# Design review: a nanobody against EthD

The target is the ethyl tert-butyl ether degradation protein EthD from Pseudomonadota.

Target sequence: MLKQIVLLKRRPGMTMEEFKDYYENVHSKLGEKYMPLARRYFRRYVCPEPNPITRQVEELDFDVVMEIWWDSREDFESTMESIGSGEIHRLFVEDEKKIFDRHSNRVFTVEEKESVMDRSWEGC

Starting nanobody, numbered sequentially rather than by an antibody scheme: DVQLVESGGGLVQPGGSLRLSCAASESIIRKYPLAWYRQGPGEQRELVAVISTSGRENYADSVKGRFTISRDNAKNMVYLLMSNLRPEDTAVYYCNRGYRDPWGQGTQVTVSS

Backbone model:
Amino acid sequence: MLKQIVLLKRRPGMTMEEFKDYYENVHSKLGEKYMPLARRYFRRYVCPEPNPITRQVEELDFDVVMEIWWDSREDFESTMESIGSGEIHRLFVEDEKKIFDRHSNRVFTVEEKESVMDRSWEGC
Amino acid sequence: DVQLVESGGGLVQPGGSLRLSCAASESIIRKYPLAWYRQGPGEQRELVAVISTSGRENYADSVKGRFTISRDNAKNMVYLLMSNLRPEDTAVYYCNRGYRDPWGQGTQVTVSS
């Protein structure tokens, strides 16, 4: 399982409510249509918490953690090639301009390590 | 040089069936997701069906329940089984590994009464 993460900031002048509405009803529909190899597609809207040092809630550089899960790197790369050229690419770029501050986008994949938090019963 | 070769198209009546074949090298068939696209007269090429590297299938809404994509690693083949064909399914069908150049010649499917 390959997990792709994209940190995204709403376009200047949008409220969070306008941003969520556009993302859920318009932009995410492009992803659903043009990324059929995706296993999962998430928009995780950020709820800022107080900075543990300053104790203040600060403006973050992103409003959403977008996540796509792929069965393999080849599925991910083939999809990026498919949407990264021609008419499909133009469609994505034009819609991105309507919703995101595109210079703020940060794209990466992760190496995931998971702890087991549910302890076995230890009685004898 | 990697080449995908489509075959199996033809003339068929509405409600009929065809099976399209895509021949590719073993490295392509086993390693990459594979997809069928189609292009009707005066139209842009559109995705029809895709099979992921793990064998998960996905379909355009217009063909769900009628078309089936499959992969045969032993024969180095990907298939598109088309059932209950309609006149709007008339197109040149292409096999590809991610909407990338080069494209094959395609195979013509014509659905006409």

All structures and binding effects here are computed predictions, and confirming them would take experiments.

## Trial 1: S54K

With S54K in place, the binder is predicted to underperform the starting design. Ser54 in its CDR2 rests against target Asp71 and hydrogen bonds to it. Lysine might seem a natural partner for aspartate, but the variant has no reliable pose, so a preference for a short side chain is only an inference. The starting sequence remains the working design.

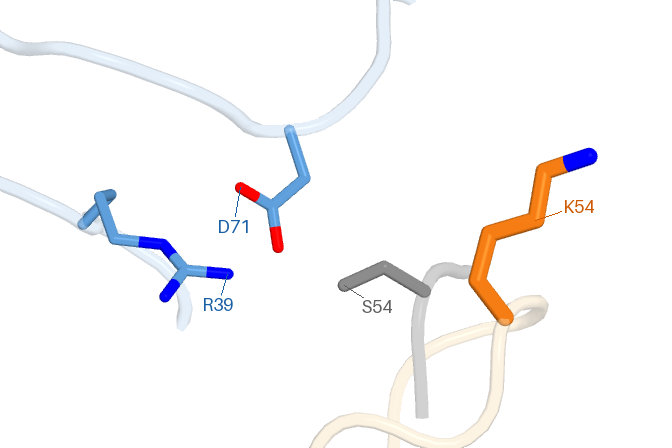
S54K near target Arg39 and Asp71, with the old side chain gray, the new one orange and target residues blue. These views use one predicted model apiece and draw its polar contacts as dashes; the text goes by what most predictions agree on, which may be fewer bonds.

## Trial 2: G98L

G98L against the working design gives a predicted binding advantage to the variant. Gly98 in CDR3 only grazes target Ser78, Glu81 and Ser82, whereas leucine packs against Ser78, plausibly filling empty space. Binder Ser52 and Tyr99 gain contacts with target Leu37 and Tyr34, respectively, and binder Arg97 forms a salt bridge to Glu81. CDR1 gives up packing on target Glu74 and Asp75. G98L is carried forward.

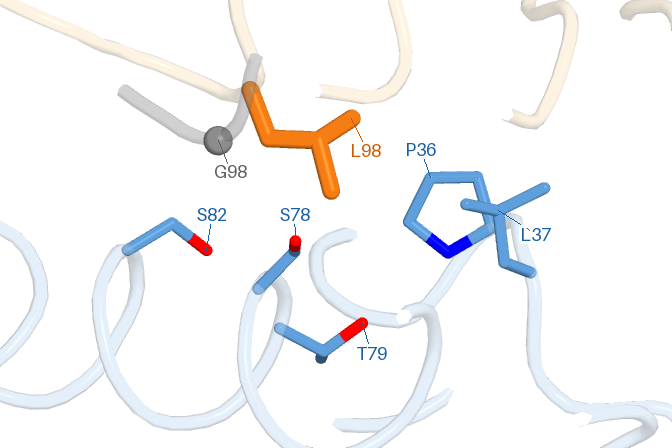
G98L among target Pro36, Leu37, Ser78, Thr79 and Ser82.

## Trial 3: Y32H+N58L+R100M

If the binder receives Y32H+N58L+R100M, it is expected to bind more strongly. Its His32 hydrogen bonds to target Ser78, which tyrosine only brushed. Its Leu58 trades asparagine's hydrogen bond to the target Pro36 backbone for packing on Pro36 and Leu37. Its Met100 lies against target Glu81 and Ser82, replacing arginine's salt bridge to Glu81.

The salt bridge from binder Arg56 to target Asp71 also goes, suggesting that close packing can compensate for lost charge pairs here. No single mutation can be credited, and all three join the working design.

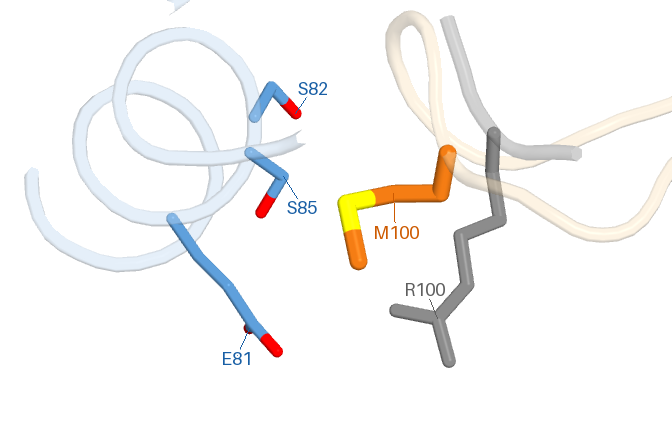
R100M beside target Glu81, Ser82 and Ser85.

## Trial 4: S52L+L58M+Y99F

S52L+L58M+Y99F is predicted to make a much looser binder. In the working design, Ser52 contacts target Leu37, Leu58 covers target Pro36 and Leu37, and Tyr99 meets target Tyr34 and Ile88. The variant cannot be placed with confidence, so contacts do not reveal which mutation is responsible. None is kept.

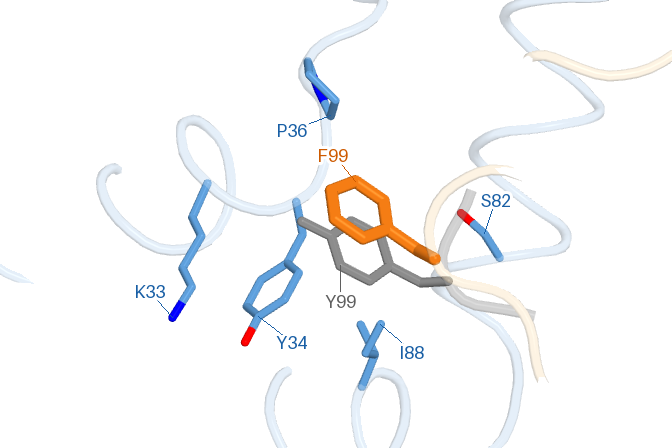
Y99F near target Lys33, Tyr34, Pro36 and Ile88.

## Trial 5: S52G+R97E+Y99R

After S52G+R97E+Y99R, the binder shows a large loss in computed affinity. Its Gly52 scarcely reaches target Leu37, and its Glu97 loses the salt bridge to target Glu81, although its Arg99 still packs on target Tyr34 and Ile88. Thinner packing and a charge reversal near an acidic helix may both contribute. The set is dropped.

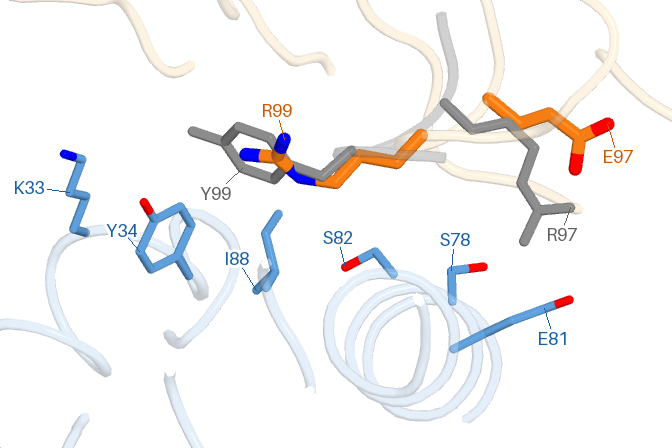
Y99R and R97E with target Tyr34, Ser78, Glu81, Ser82 and Ile88.

## Trial 6: S52M+L58Y+Y99F

With S52M+L58Y+Y99F in place, the modelled binder falls far short of the working design. The pose shifts: its Met52 and Tyr58 still touch target Leu37 but also reach Asp75, and its Phe99 exchanges target Ile88 for Pro36. Binder Pro33 and Val50 both lose their hold on Leu37. The bulkier CDR2 side chains may displace their neighbours, though no mutation is isolated. The working design stands.

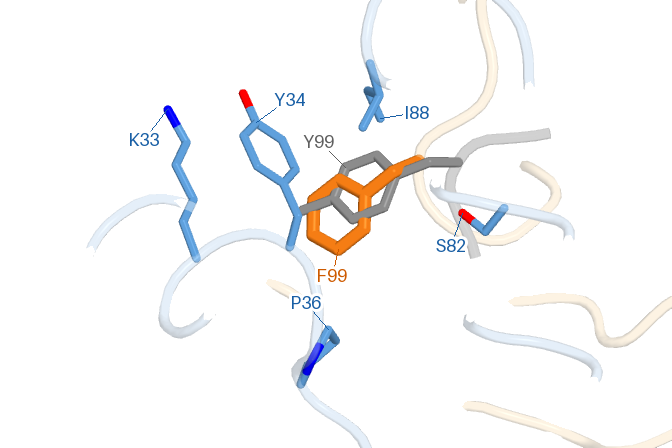
Y99F alongside target Tyr34, Pro36, Ser82 and Ile88.

## Trial 7: P33A

P33A against the working design leaves a large predicted advantage with the working design. Pro33 in CDR1 packs on target Leu37 and Ser78, while alanine hardly reaches either. Binder His32 also loses its hydrogen bond to Ser78. The proline ring probably supplies both contact surface and a restraint on the loop, and it stays.

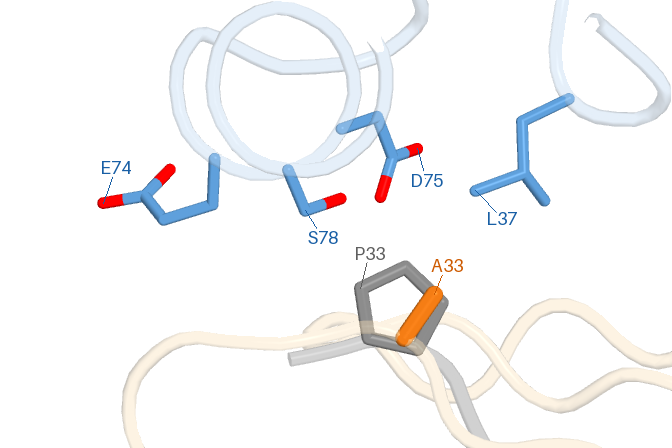
P33A near target Leu37, Glu74, Asp75 and Ser78.

## Trial 8: R56F

If the binder carries R56F, it is expected to bind less strongly. Its Arg56 hydrogen bonds to the target Leu37 backbone and lies against target Arg39, despite their like charges. Phenylalanine cannot donate that bond and only skims Leu37, which plausibly outweighs any relief from repulsion. Arg56 is retained.

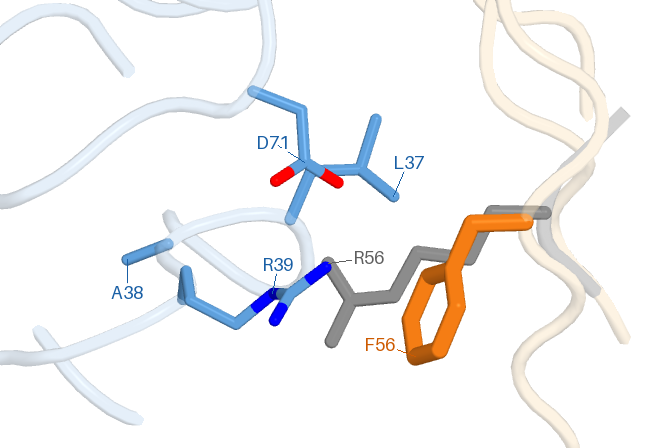
R56F beside target Leu37, Ala38, Arg39 and Asp71.

## Trial 9: P33G

P33G makes for a looser binder in the predictions. As with alanine, packing on target Leu37 and Ser78 fades and binder His32 loses its hydrogen bond, again pointing to the value of the ring. The contacts do not explain why glycine costs less than alanine. The mutation is set aside.

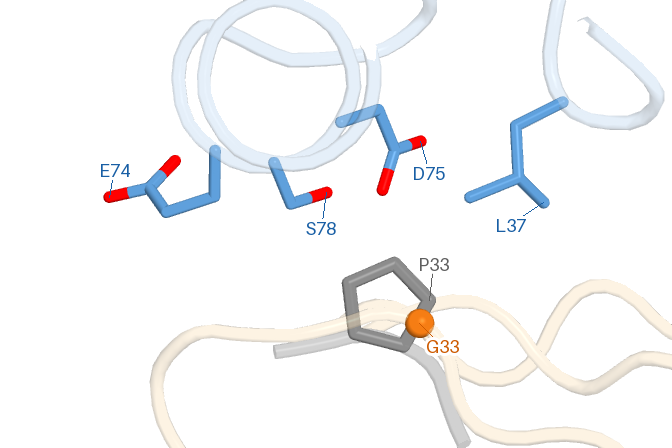
P33G with target Leu37, Glu74, Asp75 and Ser78.

## Trial 10: R56M

After R56M, the binder is expected to lose affinity relative to the working design. Methionine packs on target Leu37 but gives up the backbone hydrogen bond and the contact with target Arg39. New contacts from binder Thr53 to target Ser72, Glu74 and Asp75 do not make up the difference. Together with R56F, this suggests that arginine's polar tip matters, and Arg56 stays.

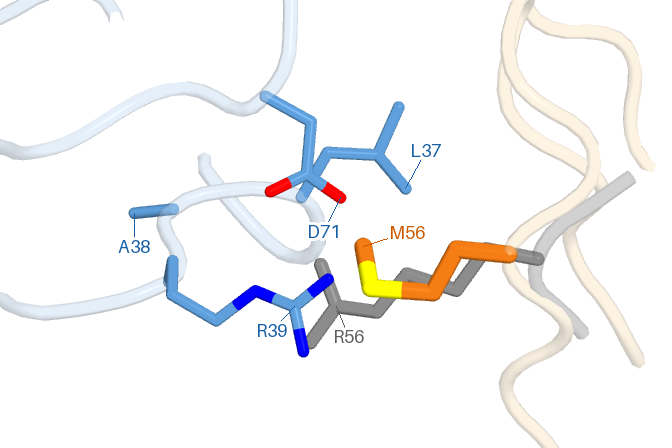
R56M near target Leu37, Ala38, Arg39 and Asp71.

## Trial 11: L98Y

With L98Y in place, the binder is predicted to underperform the working design by a wide margin. Its Leu98 now packs on target Leu37. Tyrosine instead meets target Pro36 and Thr79 and hydrogen bonds to the Tyr34 backbone, while binder His32, Leu47 and Ser52 lose contacts. The ring may be too large to fit without disturbing the surrounding interface. Leucine is kept.

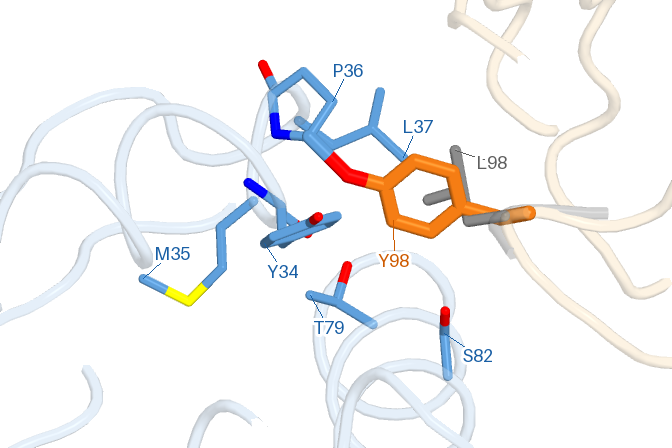
L98Y among target Tyr34, Pro36, Leu37, Thr79 and Ser82.

## Trial 12: V50K

V50K against the working design puts computed binding heavily on the side of the working design. Binder Val50 sits on the nonpolar side chains of target Pro36 and Leu37. No dependable pose emerges for lysine, but burying a long, charged side chain there would probably be costly. Val50 remains.

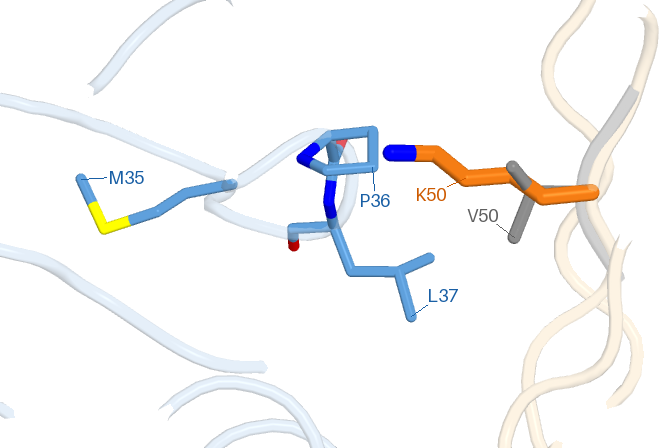
V50K laid onto the working design's pose, near target Met35, Pro36 and Leu37.

## Trial 13: V50A+R56S+M100T

If the binder is changed by V50A+R56S+M100T, it is predicted to bind less strongly. Its Ser56 hydrogen bonds to target Arg39 and Asp71, but its Ala50 and Thr100 make only glancing contact with target Leu37 and Ser82, respectively. Binder Leu58 also leaves Leu37. The shorter side chains seem to lose more in packing than they recover in polar contacts, and none is adopted.

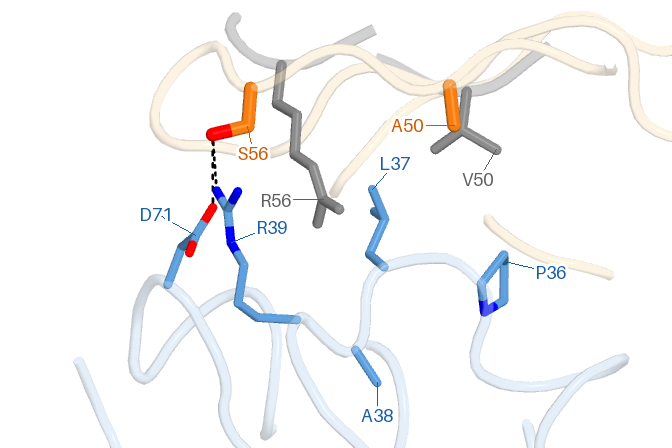
R56S and V50A with target Pro36, Leu37, Arg39 and Asp71.

## Trial 14: P33T

P33T is expected to yield a far looser binder. Threonine keeps the packing on target Leu37 but not on Ser78. Binder His32 loses its hydrogen bond and binder Val50 leaves Leu37, although the salt bridge from binder Arg56 to target Asp71 returns. A side chain of similar size apparently cannot replace proline's shape, so Pro33 stays.

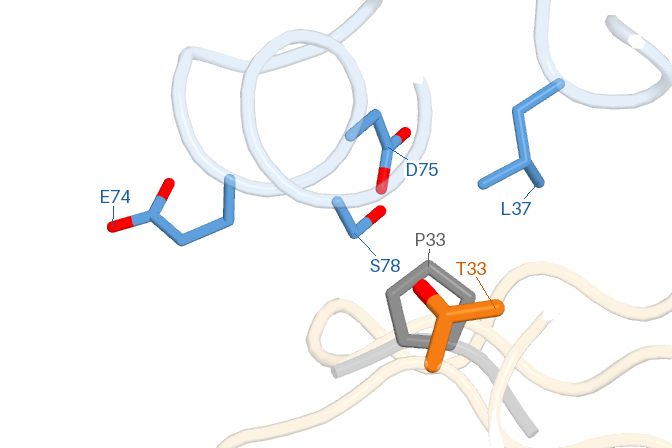
P33T beside target Leu37, Glu74, Asp75 and Ser78.

## Trial 15: P33D

After P33D, the binder shows a steep drop in predicted affinity. Aspartate hydrogen bonds to target Ser78, but abandons Leu37 and sits near the like charge of target Asp75. Binder Arg56 gains salt bridges to target Asp71 and Asp75 without rescuing the variant. Repulsion may contribute, though the missing ring is what every substitution here shares. P33D is discarded.

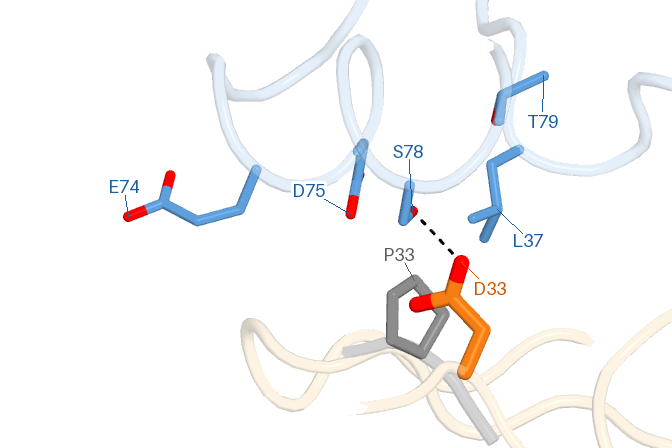
P33D near target Leu37, Asp75, Ser78 and Thr79.

## Trial 16: H32K

With H32K in place, the binder appears to roughly match the working design in computed binding. Lysine only brushes target Ser78 and Glu81, losing histidine's hydrogen bond, and binder Ser52 slips off target Leu37. That hydrogen bond therefore looks dispensable, and its loss alone is unlikely to explain the results at binder Pro33. The working design keeps His32.

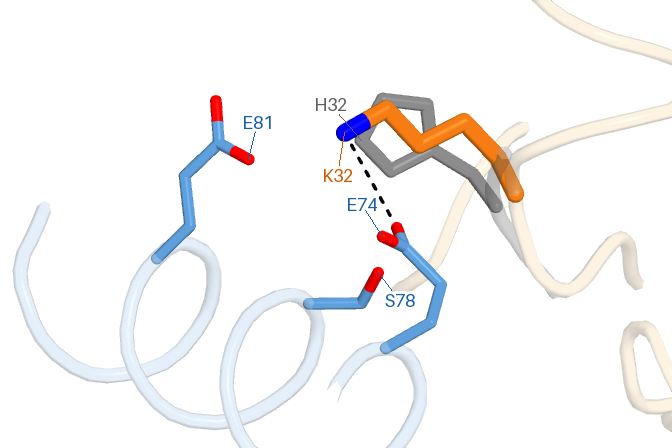
H32K with target Glu74, Ser78 and Glu81.

## Trial 17: D101G

D101G against the working design gives the variant the advantage in predicted binding. Neither residue at this CDR3 position makes lasting contact with the target. Elsewhere, binder His32 gains packing on target Ser78 and binder Thr53 engages target Ser72 and Glu74, while binder Leu47, Arg97 and Leu98 lose interactions. Glycine may let the loop settle differently, or removing a negative charge may help near an acidic surface; the contacts do not settle the cause. D101G is carried forward.

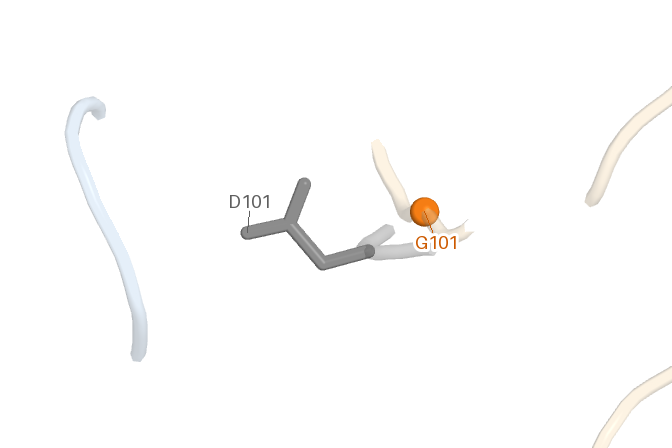
D101G, with no target residue close enough to be drawn.

## Trial 18: Y99V

If the binder takes Y99V, it is expected to bind much less strongly. Its Tyr99 now hydrogen bonds to the target Lys33 backbone and packs against Tyr34, Pro36 and Ile88. Valine contacts only target Ser82, and binder His32 loses its hold on target Ser78. Valine presumably lacks the reach to span this surface, and it has no hydroxyl for the backbone bond. Tyr99 is retained.

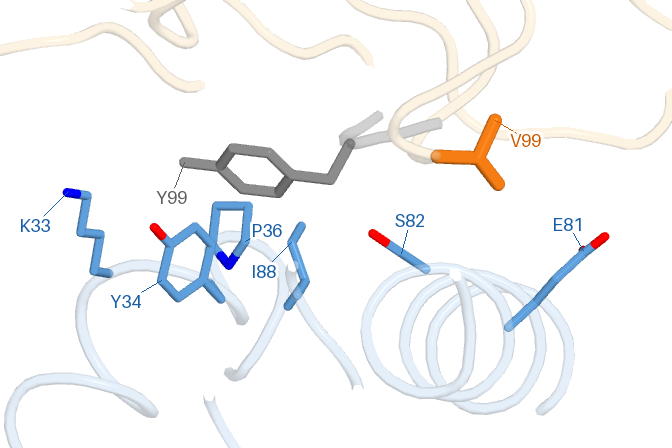
Y99V among target Lys33, Tyr34, Pro36, Ser82 and Ile88.

## Trial 19: S52H+L58V+Y99E

S52H+L58V+Y99E is predicted to leave the binder far looser than the working design. It enlarges binder Ser52 beside target Leu37, shortens binder Leu58 over target Pro36 and Leu37, and puts a charge where binder Tyr99 meets a largely nonpolar surface. Any of these could hurt, but without a trustworthy pose the contacts offer no explanation. The mutations are not kept.

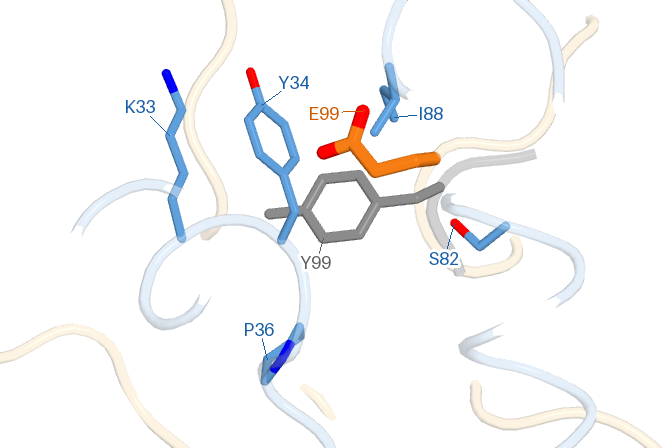
Y99E near target Lys33, Tyr34, Pro36 and Ile88.

## The design with Y32H+N58L+G98L+R100M+D101G

The best design overall is: DVQLVESGGGLVQPGGSLRLSCAASESIIRKHPLAWYRQGPGEQRELVAVISTSGRELYADSVKGRFTISRDNAKNMVYLLMSNLRPEDTAVYYCNRLYMGPWGQGTQVTVSS

It is predicted to bind far better than the starting nanobody, with moderate confidence in the modelled interface.

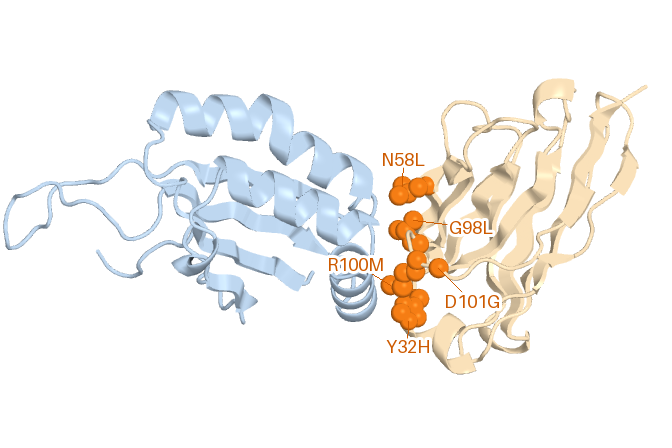
The whole final complex, with the target pale blue, the binder pale orange and the side chains that differ from the start as orange spheres.

## What EthD wants from a binder

The predictions favor covering target Pro36 and Leu37 with medium-sized nonpolar side chains, supplied by binder Pro33, Val50, Leu58 and Leu98. Proline outperforms every replacement tried at 33, and leucine beats both glycine and tyrosine at 98. Leu58 is supported only by grouped mutations, as is keeping Ser52.

Around this core, the predictions favor side chains that both pack and hydrogen bond to the target backbone: binder Tyr99 toward target Lys33, and binder Arg56 toward target Leu37. Binder Thr53 adds hydrogen bonds to target Ser72 and Asp75, though it is never varied. Binder Met100, not tested alone, lays a long nonpolar chain against target Ser78, Glu81 and Ser82. Binder position 32 accepts histidine or lysine, and glycine is preferred to aspartate at 101.

On the binder, the predictions argue against lysine at 50 or 54, nonpolar replacements for Arg56, shrinking Tyr99 and removing the Pro33 ring. Extra salt bridges or hydrogen bonds are a poor trade when they cost packing around target Pro36 and Leu37.